Nanobody design against an ASCH domain-containing protein

A methionine, flexible and hydrophobic, sits among the helical residues of the site on this target, an ASCH domain-containing protein from the TACK group. The site also takes in a strand rich in leucine and arginine. All structures and outcomes here come from computer prediction, and none has been measured at the bench.

The target sequence: MPTFLAKKEVFIWLMQGKKTIDVRKGNPQRGGTIQFICGPHRLLLRVVETQSGRLSDVIRPDNFRQVIPSATSVDDAVAYLRRIYGVYDGVFTAYTVAP

The starting nanobody, numbered sequentially rather than by an antibody scheme: QVQLQESGGGLVMTGGSLRLSCAVSGRISSIILVAWFRQAPGKEREFVSGMFWSDGDTYSADSVKDRFTISRDKTKNTVYLQMNSLKPEDTAVYYCAAYARRPGSSGTLYRVEDYWGQGTQVTVSS

Backbone model:
């Protein structure tokens, strides 16, 4: 079961159900369930599907709000993730999640 | 199950202050997060401020973090939203919500359910 850290804003979006796609560095980790951690708080979500590629491949005009609910464009969502992941230019995996 | 009842809304002038209250009852031990949301006419409901129940840690939206403060009275199971320096843009129905562990869940793994109050109107006039 993969375990992912989430900052408070992201963790709250996951609890609200507004964020249904979580993007992480690397190839897909195995498991049907992800544990998201924010300090002492934990949330478990099912993995519905995964898609891997470059960051520009996994964030698209049709899904960017499910990745970053506050974003107004693909570029805005990408910028949000770049503040977290920096210049890493390898594989990202988008995990579609549900309760 | 969790029940939430908001109070404290009303009409206030720009620059004024209000304190909203949210009385929480039911399965209090299952609560993970209590949060305030608001919905202005014609707009989507938006997150305002939240408090994690176990440790009291808080998070507020950037648009309000310098003006609004979430707090609680542990002995009364009541959550507050102190709203200062109010602006016309703050006019909305304010909702209290709780995100709680589903009944029957166990261990560190849980499913979350949300519960909502009926809302309280806040109107900020010029």
């Amino acid at each position: 079961m993969p375990t992912f850290l989430a900052k408070k804003e992201v963790f709250i979006w996951l609890m609200q159900g507004k964020k249904t796609i979580d993007v992480r560095k690397g190839n897909p980790q195995r498991g049907g369930t992800i544990q998201f951690i924010c300090g002492p708080h934990r949330l478990l979500l099912r993995v519905v599907e995964t898609q891997s590629g470059r960051l520009s491949d996994v964030i698209r005009p049709d899904n960017f709000r499910q990745v970053i609910p506050s974003a107004t464009s693909v570029d805005d969502a990408v910028a949000y993730l770049r503040r977290i992941y920096g210049v890493y230019d390898g594989v990202f995996t988008a995990y579609t999640v549900a309760p | 199950q969790v029940q939430l009842q908001e109070s404290g809304g009303g009409l206030v002038m720009t620059g004024g202050s209000l304190r909203l209250s949210c009385a929480v009852s039911g399965r209090i031990s299952s609560i993970i997060l209590v949060a305030w949301f608001r919905q202005a006419p014609g707009k989507e409901r938006e997150f305002v401020s939240g408090m994690f129940w176990s440790d009291g840690d808080t998070y507020s939206a950037d648009s309000v973090k310098d003006r609004f403060t979430i707090s609680r009275d542990k002995t009364k199971n009541t959550v507050y939203l102190q709203m200062n320096s109010l602006k016309p843009e703050d006019t909305a129905v304010y909702y209290c919500a709780a995100y709680a562990r589903r009944p029957g869940s166990s261990g560190t793994l849980y499913r979350v359910e949300d519960y909502w109050g009926q809302g309280t109107q806040v109107t900020v006039s010029s």

At the start, the binder's I32, L33 and Y99 surround that methionine, target M15, while framework F37 and F47 cover target Q16 and I12. From CDR2, F52 and Y59 lie along the helix, and D57 forms a salt bridge with target K8. From CDR3, L109 and V112 rest on target L44 and L43. Each trial is made from, and compared with, the best design so far, called the working design.

Trial 1 changes F to S at position 52 and Y to I at position 110, and ranks far worse. F52 had nestled against target K8, F11, I12 and H41, whereas Y110 only grazed target R42 and L44. The variant cannot be placed reliably, though serine seems too small to replace the ring.

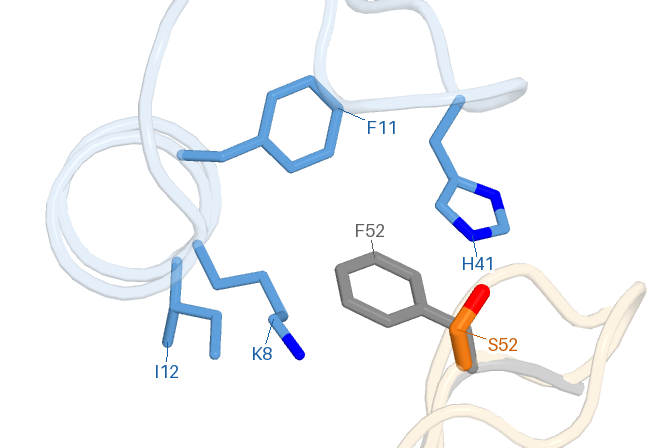
F to S at 52 on the earlier pose, near target K8, F11, I12 and H41, with the old side chain gray, the new orange and the target blue. Here and below, any dashes link polar atoms that lie close in one sampled model; a bond that most other predictions lack is treated as absent in the text.

Trial 2 combines F to L at position 52 with Y to M at position 59. Predicted binding is greatly reduced. Y59 had lain across target K8, E9 and I12, hydrogen bonding to E9. Both replacements are hydrophobic but lack a flat ring, and with no dependable model their effects cannot be separated.

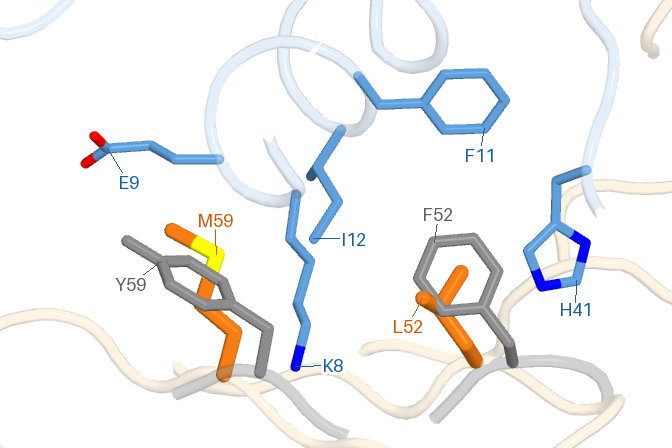
F to L at 52 and Y to M at 59, with target K8, E9, F11, I12 and H41.

With F to R at position 52 and D to F at position 55, trial 3 ranks far lower. D55 had only brushed target P40 and H41. The new binding mode is uncertain, but arginine would bring positive charge into a largely nonpolar spot beside target K8.

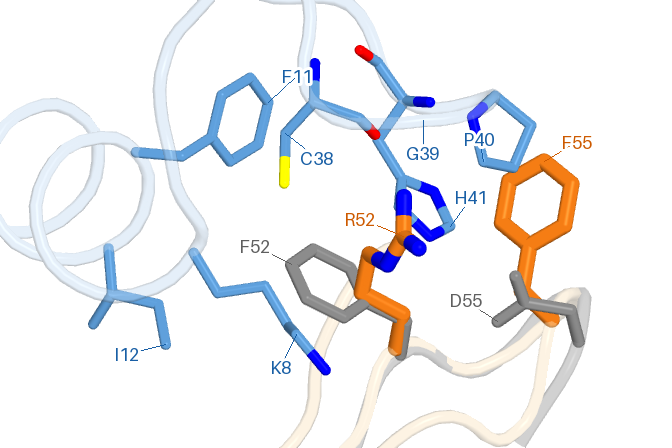
F to R at 52 and D to F at 55 on the earlier pose, near target K8, F11, P40 and H41.

Trial 4, S to K at position 54 with Y to M at position 110, ranks far worse. S54 had just reached target H41, and Y110 was also peripheral. Such light contacts do not explain the result, and the variant has no reliable placement.

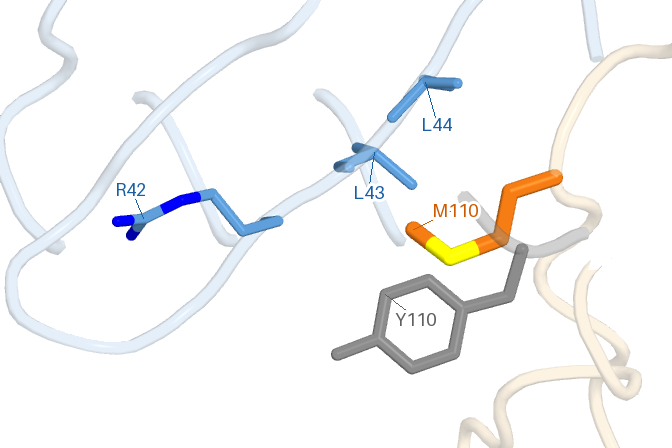
Y to M at 110, with target R42, L43 and L44.

Trial 5 changes only F to K at position 52, and predicted binding is sharply reduced. No convincing complex emerges. This change suffices by itself, probably because a charged, flexible chain is a poor substitute for a ring against target F11 and I12.

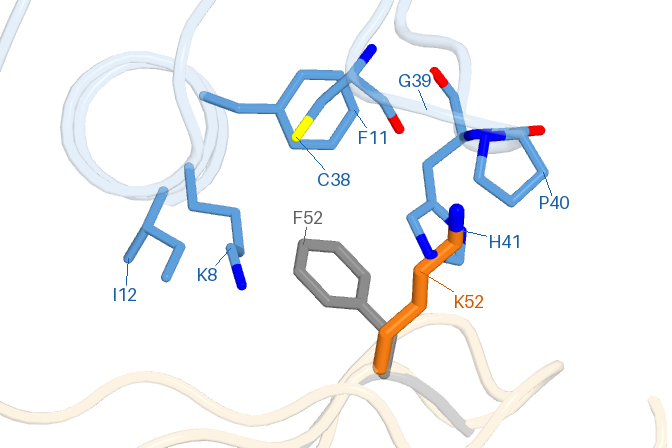
F to K at 52 on the earlier pose, near target K8, F11, I12 and H41.

Trial 6 brings L to F at position 33 and E to T at position 113, and ranks better. L33 touched target M15, and F33 spans both I12 and M15, while binder I32 loses its hold on M15. Position 113 has no lasting contact either way. Broader hydrophobic coverage is a plausible cause, though removing a charge may also matter. Both changes enter the working design.

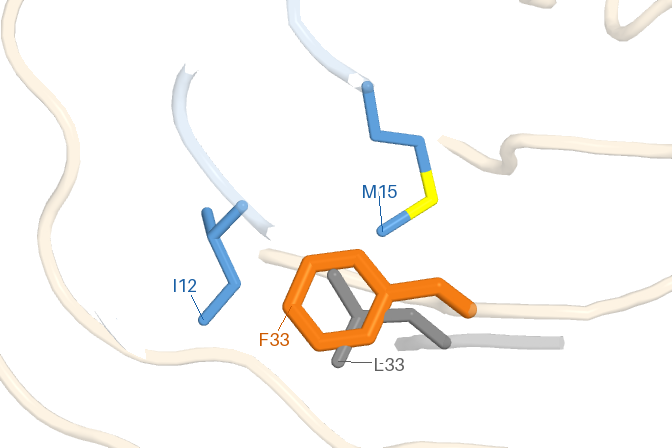
L to F at 33, with target I12 and M15.

In trial 7, F to N at position 52 and T to S at position 58 leave the design ranking far lower. F52 now meets target K8, F11, M15 and H41, and T58 skims K8. The variant's placement is uncertain, but a small polar amide seems ill suited to the ring's surroundings.

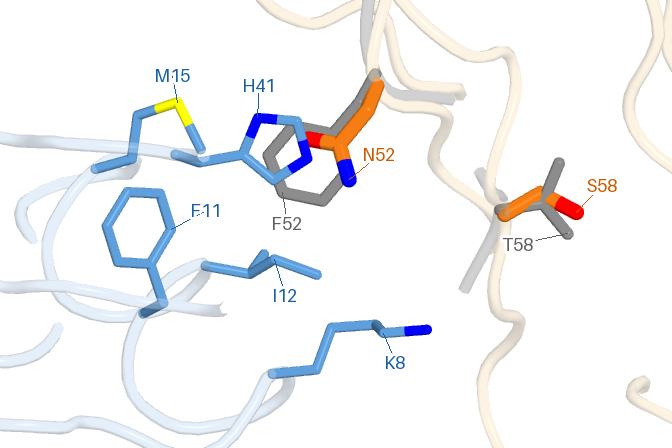
F to N at 52 and T to S at 58 on the earlier pose, near target K8, F11, M15 and H41.

Trial 8 changes T to S at position 108 and L to G at position 109. Predicted binding is greatly improved. T108 was marginal and L109 leaned on target L44, while their replacements only graze the target around Q35 and R42. However, binder Y110 gains a hydrogen bond from its backbone to that of target R42. Smaller residues and glycine's flexibility may let CDR3 settle along the strand. The pair is carried forward.

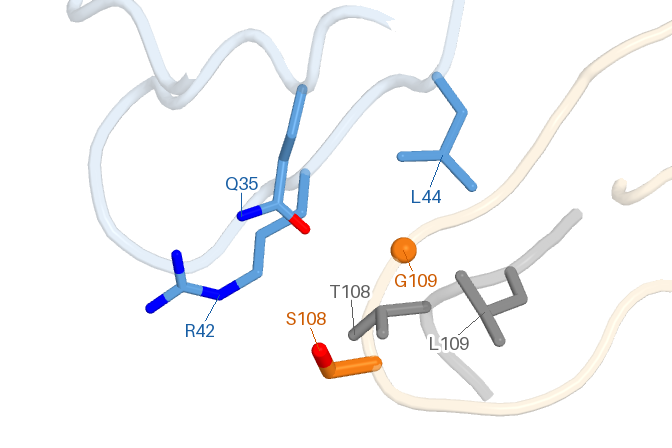
T to S at 108 and L to G at 109, with the old binder on the new pose, near target Q35, R42 and L44.

Trial 9 makes one change, Y to F at position 110, and predicted binding is essentially unchanged. Like tyrosine, phenylalanine lies against target H41, R42 and L43 and pairs with the backbone of R42 and L44. It also reaches F11. The hydroxyl appears dispensable, and the working design keeps Y110.

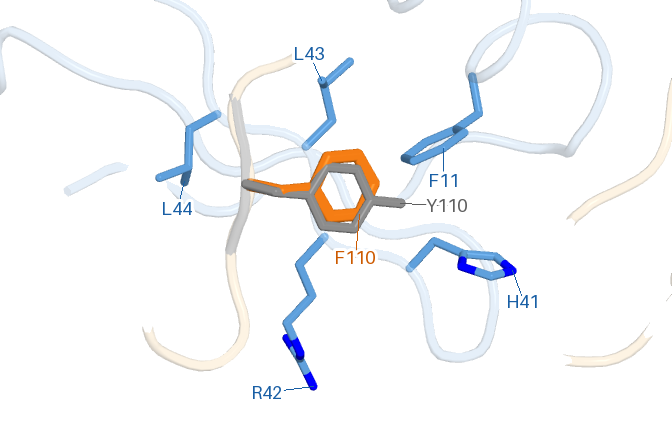
Y to F at 110, with target F11, H41, R42, L43 and L44.

Trial 10, D to A at position 55 with Y to M at position 110, ranks far worse. Position 55 stays at the fringe, and binder D57 gains a hydrogen bond to target H41. M110 loses the backbone pairing and only skims target R42, L43 and L44, suggesting that the ring helps seat the loop.

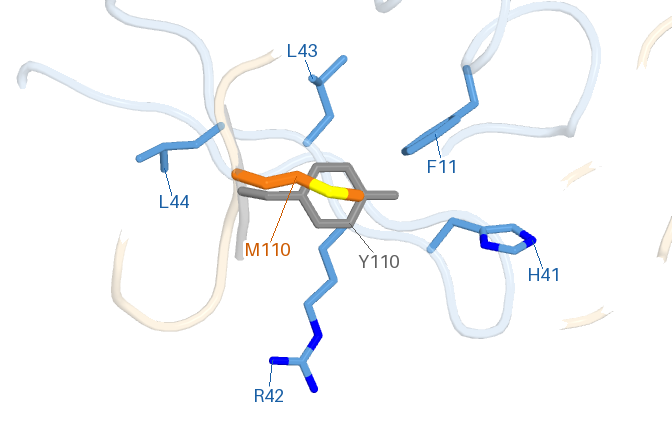
Y to M at 110, with target F11, H41, R42, L43 and L44.

For trial 11, S to T at position 108 and Y to P at position 110, predicted binding is much reduced. T108 adds a hydrogen bond to target Q35. P110 keeps the backbone bond to target L44 but loses that to R42, along with contact with H41 and L43. Proline has no backbone NH to donate, which may explain the broken bond.

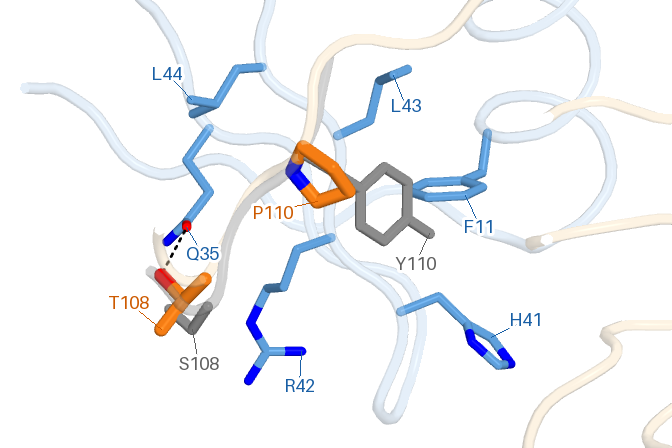
S to T at 108 and Y to P at 110, with target Q35, H41, R42, L43 and L44.

Trial 12 changes I to V at position 32 and ranks higher. I32 had no steady contact, and V32 lightly touches target M15. The shorter chain may fit better beside binder F33, though so faint a contact explains little. V32 joins the working design.

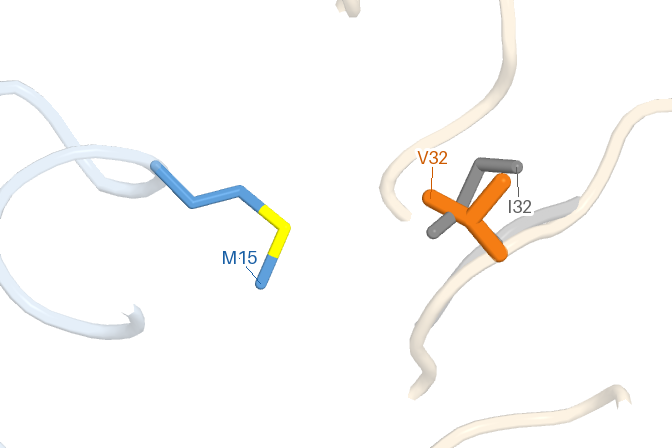
I to V at 32, with target M15.

Trial 13 pairs Y to F at position 59 with Y to R at position 110, and ranks far lower. F59 keeps its packing but cannot hydrogen bond to target E9. R110 loses target L43 and the backbone bond to R42. Binder V112 also leaves L43, and binder R111 loses its hydrogen bond to target T33 and sits near the like charge of target R46. Disruption along the strand looks the likelier cause.

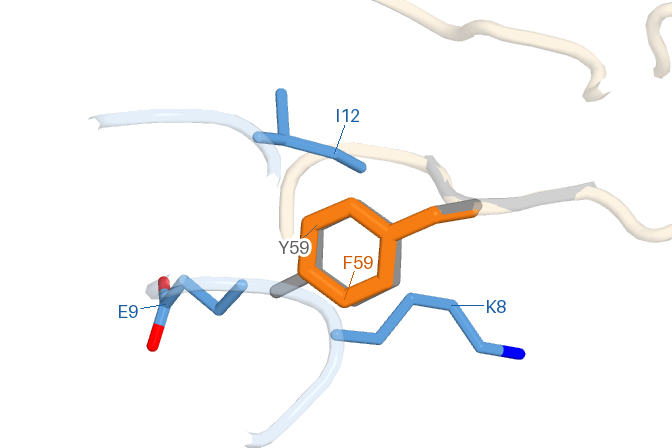
Y to F at 59, with target K8, E9 and I12.

With only Y to K at position 59, trial 14 ranks about the same. Lysine gives up target E9, but its long chain still lies against K8 and I12. Neither the ring nor its hydrogen bond seems essential here, which points toward positions 52 and 110 in trials 2 and 13. Y59 stays.

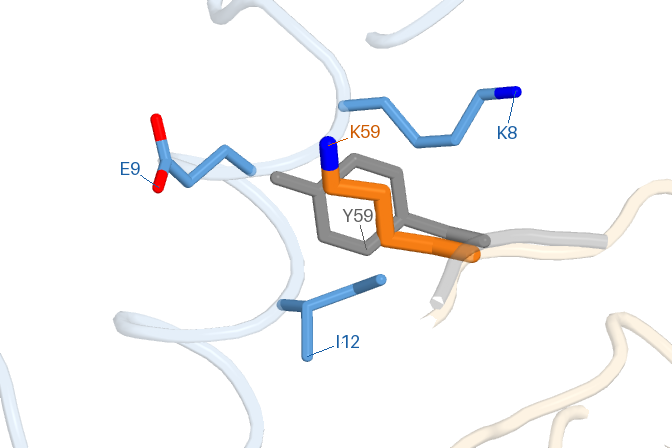
Y to K at 59, with target K8, E9 and I12.

Trial 15 changes D to H at position 57 and R to Y at position 111. Predicted binding is greatly reduced. H57 trades the salt bridge with target K8 for a hydrogen bond and packing, and binder T58 and Y59 lose their K8 contacts. Y111 still rests on target L44 but drops the hydrogen bond to T33, while binder Y110 leaves L43. Extra helix contacts from binder F47 and F52 apparently do not compensate, and either change could be responsible.

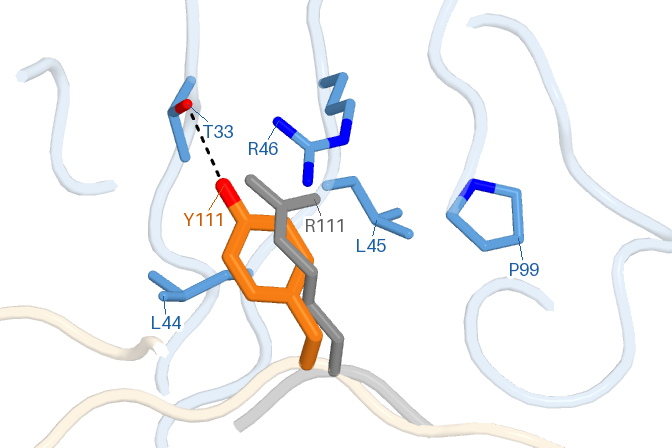
R to Y at 111, with target T33, L44 and R46.

Trial 16, R to L at position 102 with V to M at position 112, ranks worse. Position 102 loses a faint contact with target P99. M112 keeps target L43 and reaches M15, as does binder F52, but Y110 loses L43. The longer methionine may crowd the ring aside, though the lost arginine could also matter.

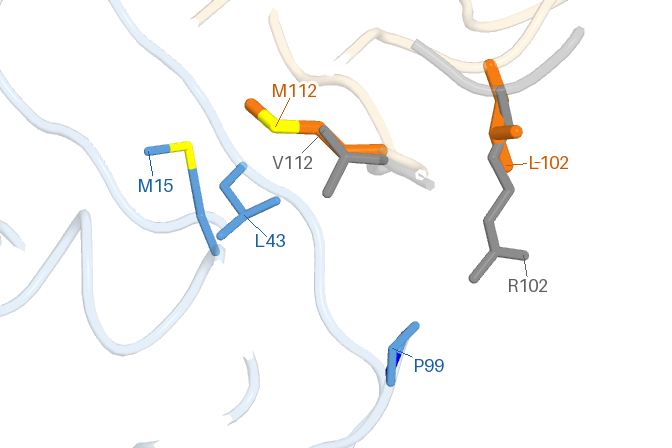
R to L at 102 and V to M at 112, with target M15, L43 and P99.

The best design overall is that of trial 12, which ranks far better than the start and has a confidently modelled interface. It carries V32, F33, S108, G109 and T113.

Its sequence: QVQLQESGGGLVMTGGSLRLSCAVSGRISSIVFVAWFRQAPGKEREFVSGMFWSDGDTYSADSVKDRFTISRDKTKNTVYLQMNSLKPEDTAVYYCAAYARRPGSSGSGYRVTDYWGQGTQVTVSS

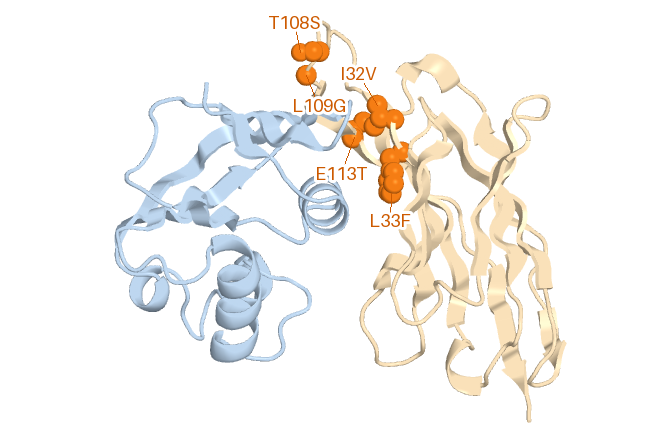
The final complex, target pale blue and binder pale orange, with side chains that differ from the start as orange spheres.

The predictions favor a binder that covers the target's helix with aromatic rings and pairs its CDR3 backbone with the strand. On the helix, that means F52 against target K8, F11 and H41, and F33 over I12 and M15 with valine beside it at 32. Binder F37, F47 and Y99 complete this surface but were never varied. D57 supplies a negative charge for target K8, while position 59 accepts tyrosine or lysine.

Along the strand, the predictions favor small residues at 108 and 109, then tyrosine or phenylalanine at 110, bonded through its backbone to target R42 and L44. R111 at target T33 and a compact V112 on L43 are worth keeping, though each was replaced only alongside another change. The clearest thing to avoid is losing the ring at 52 or 110. Every such variant ranks far lower, although only lysine at 52 shows this in isolation.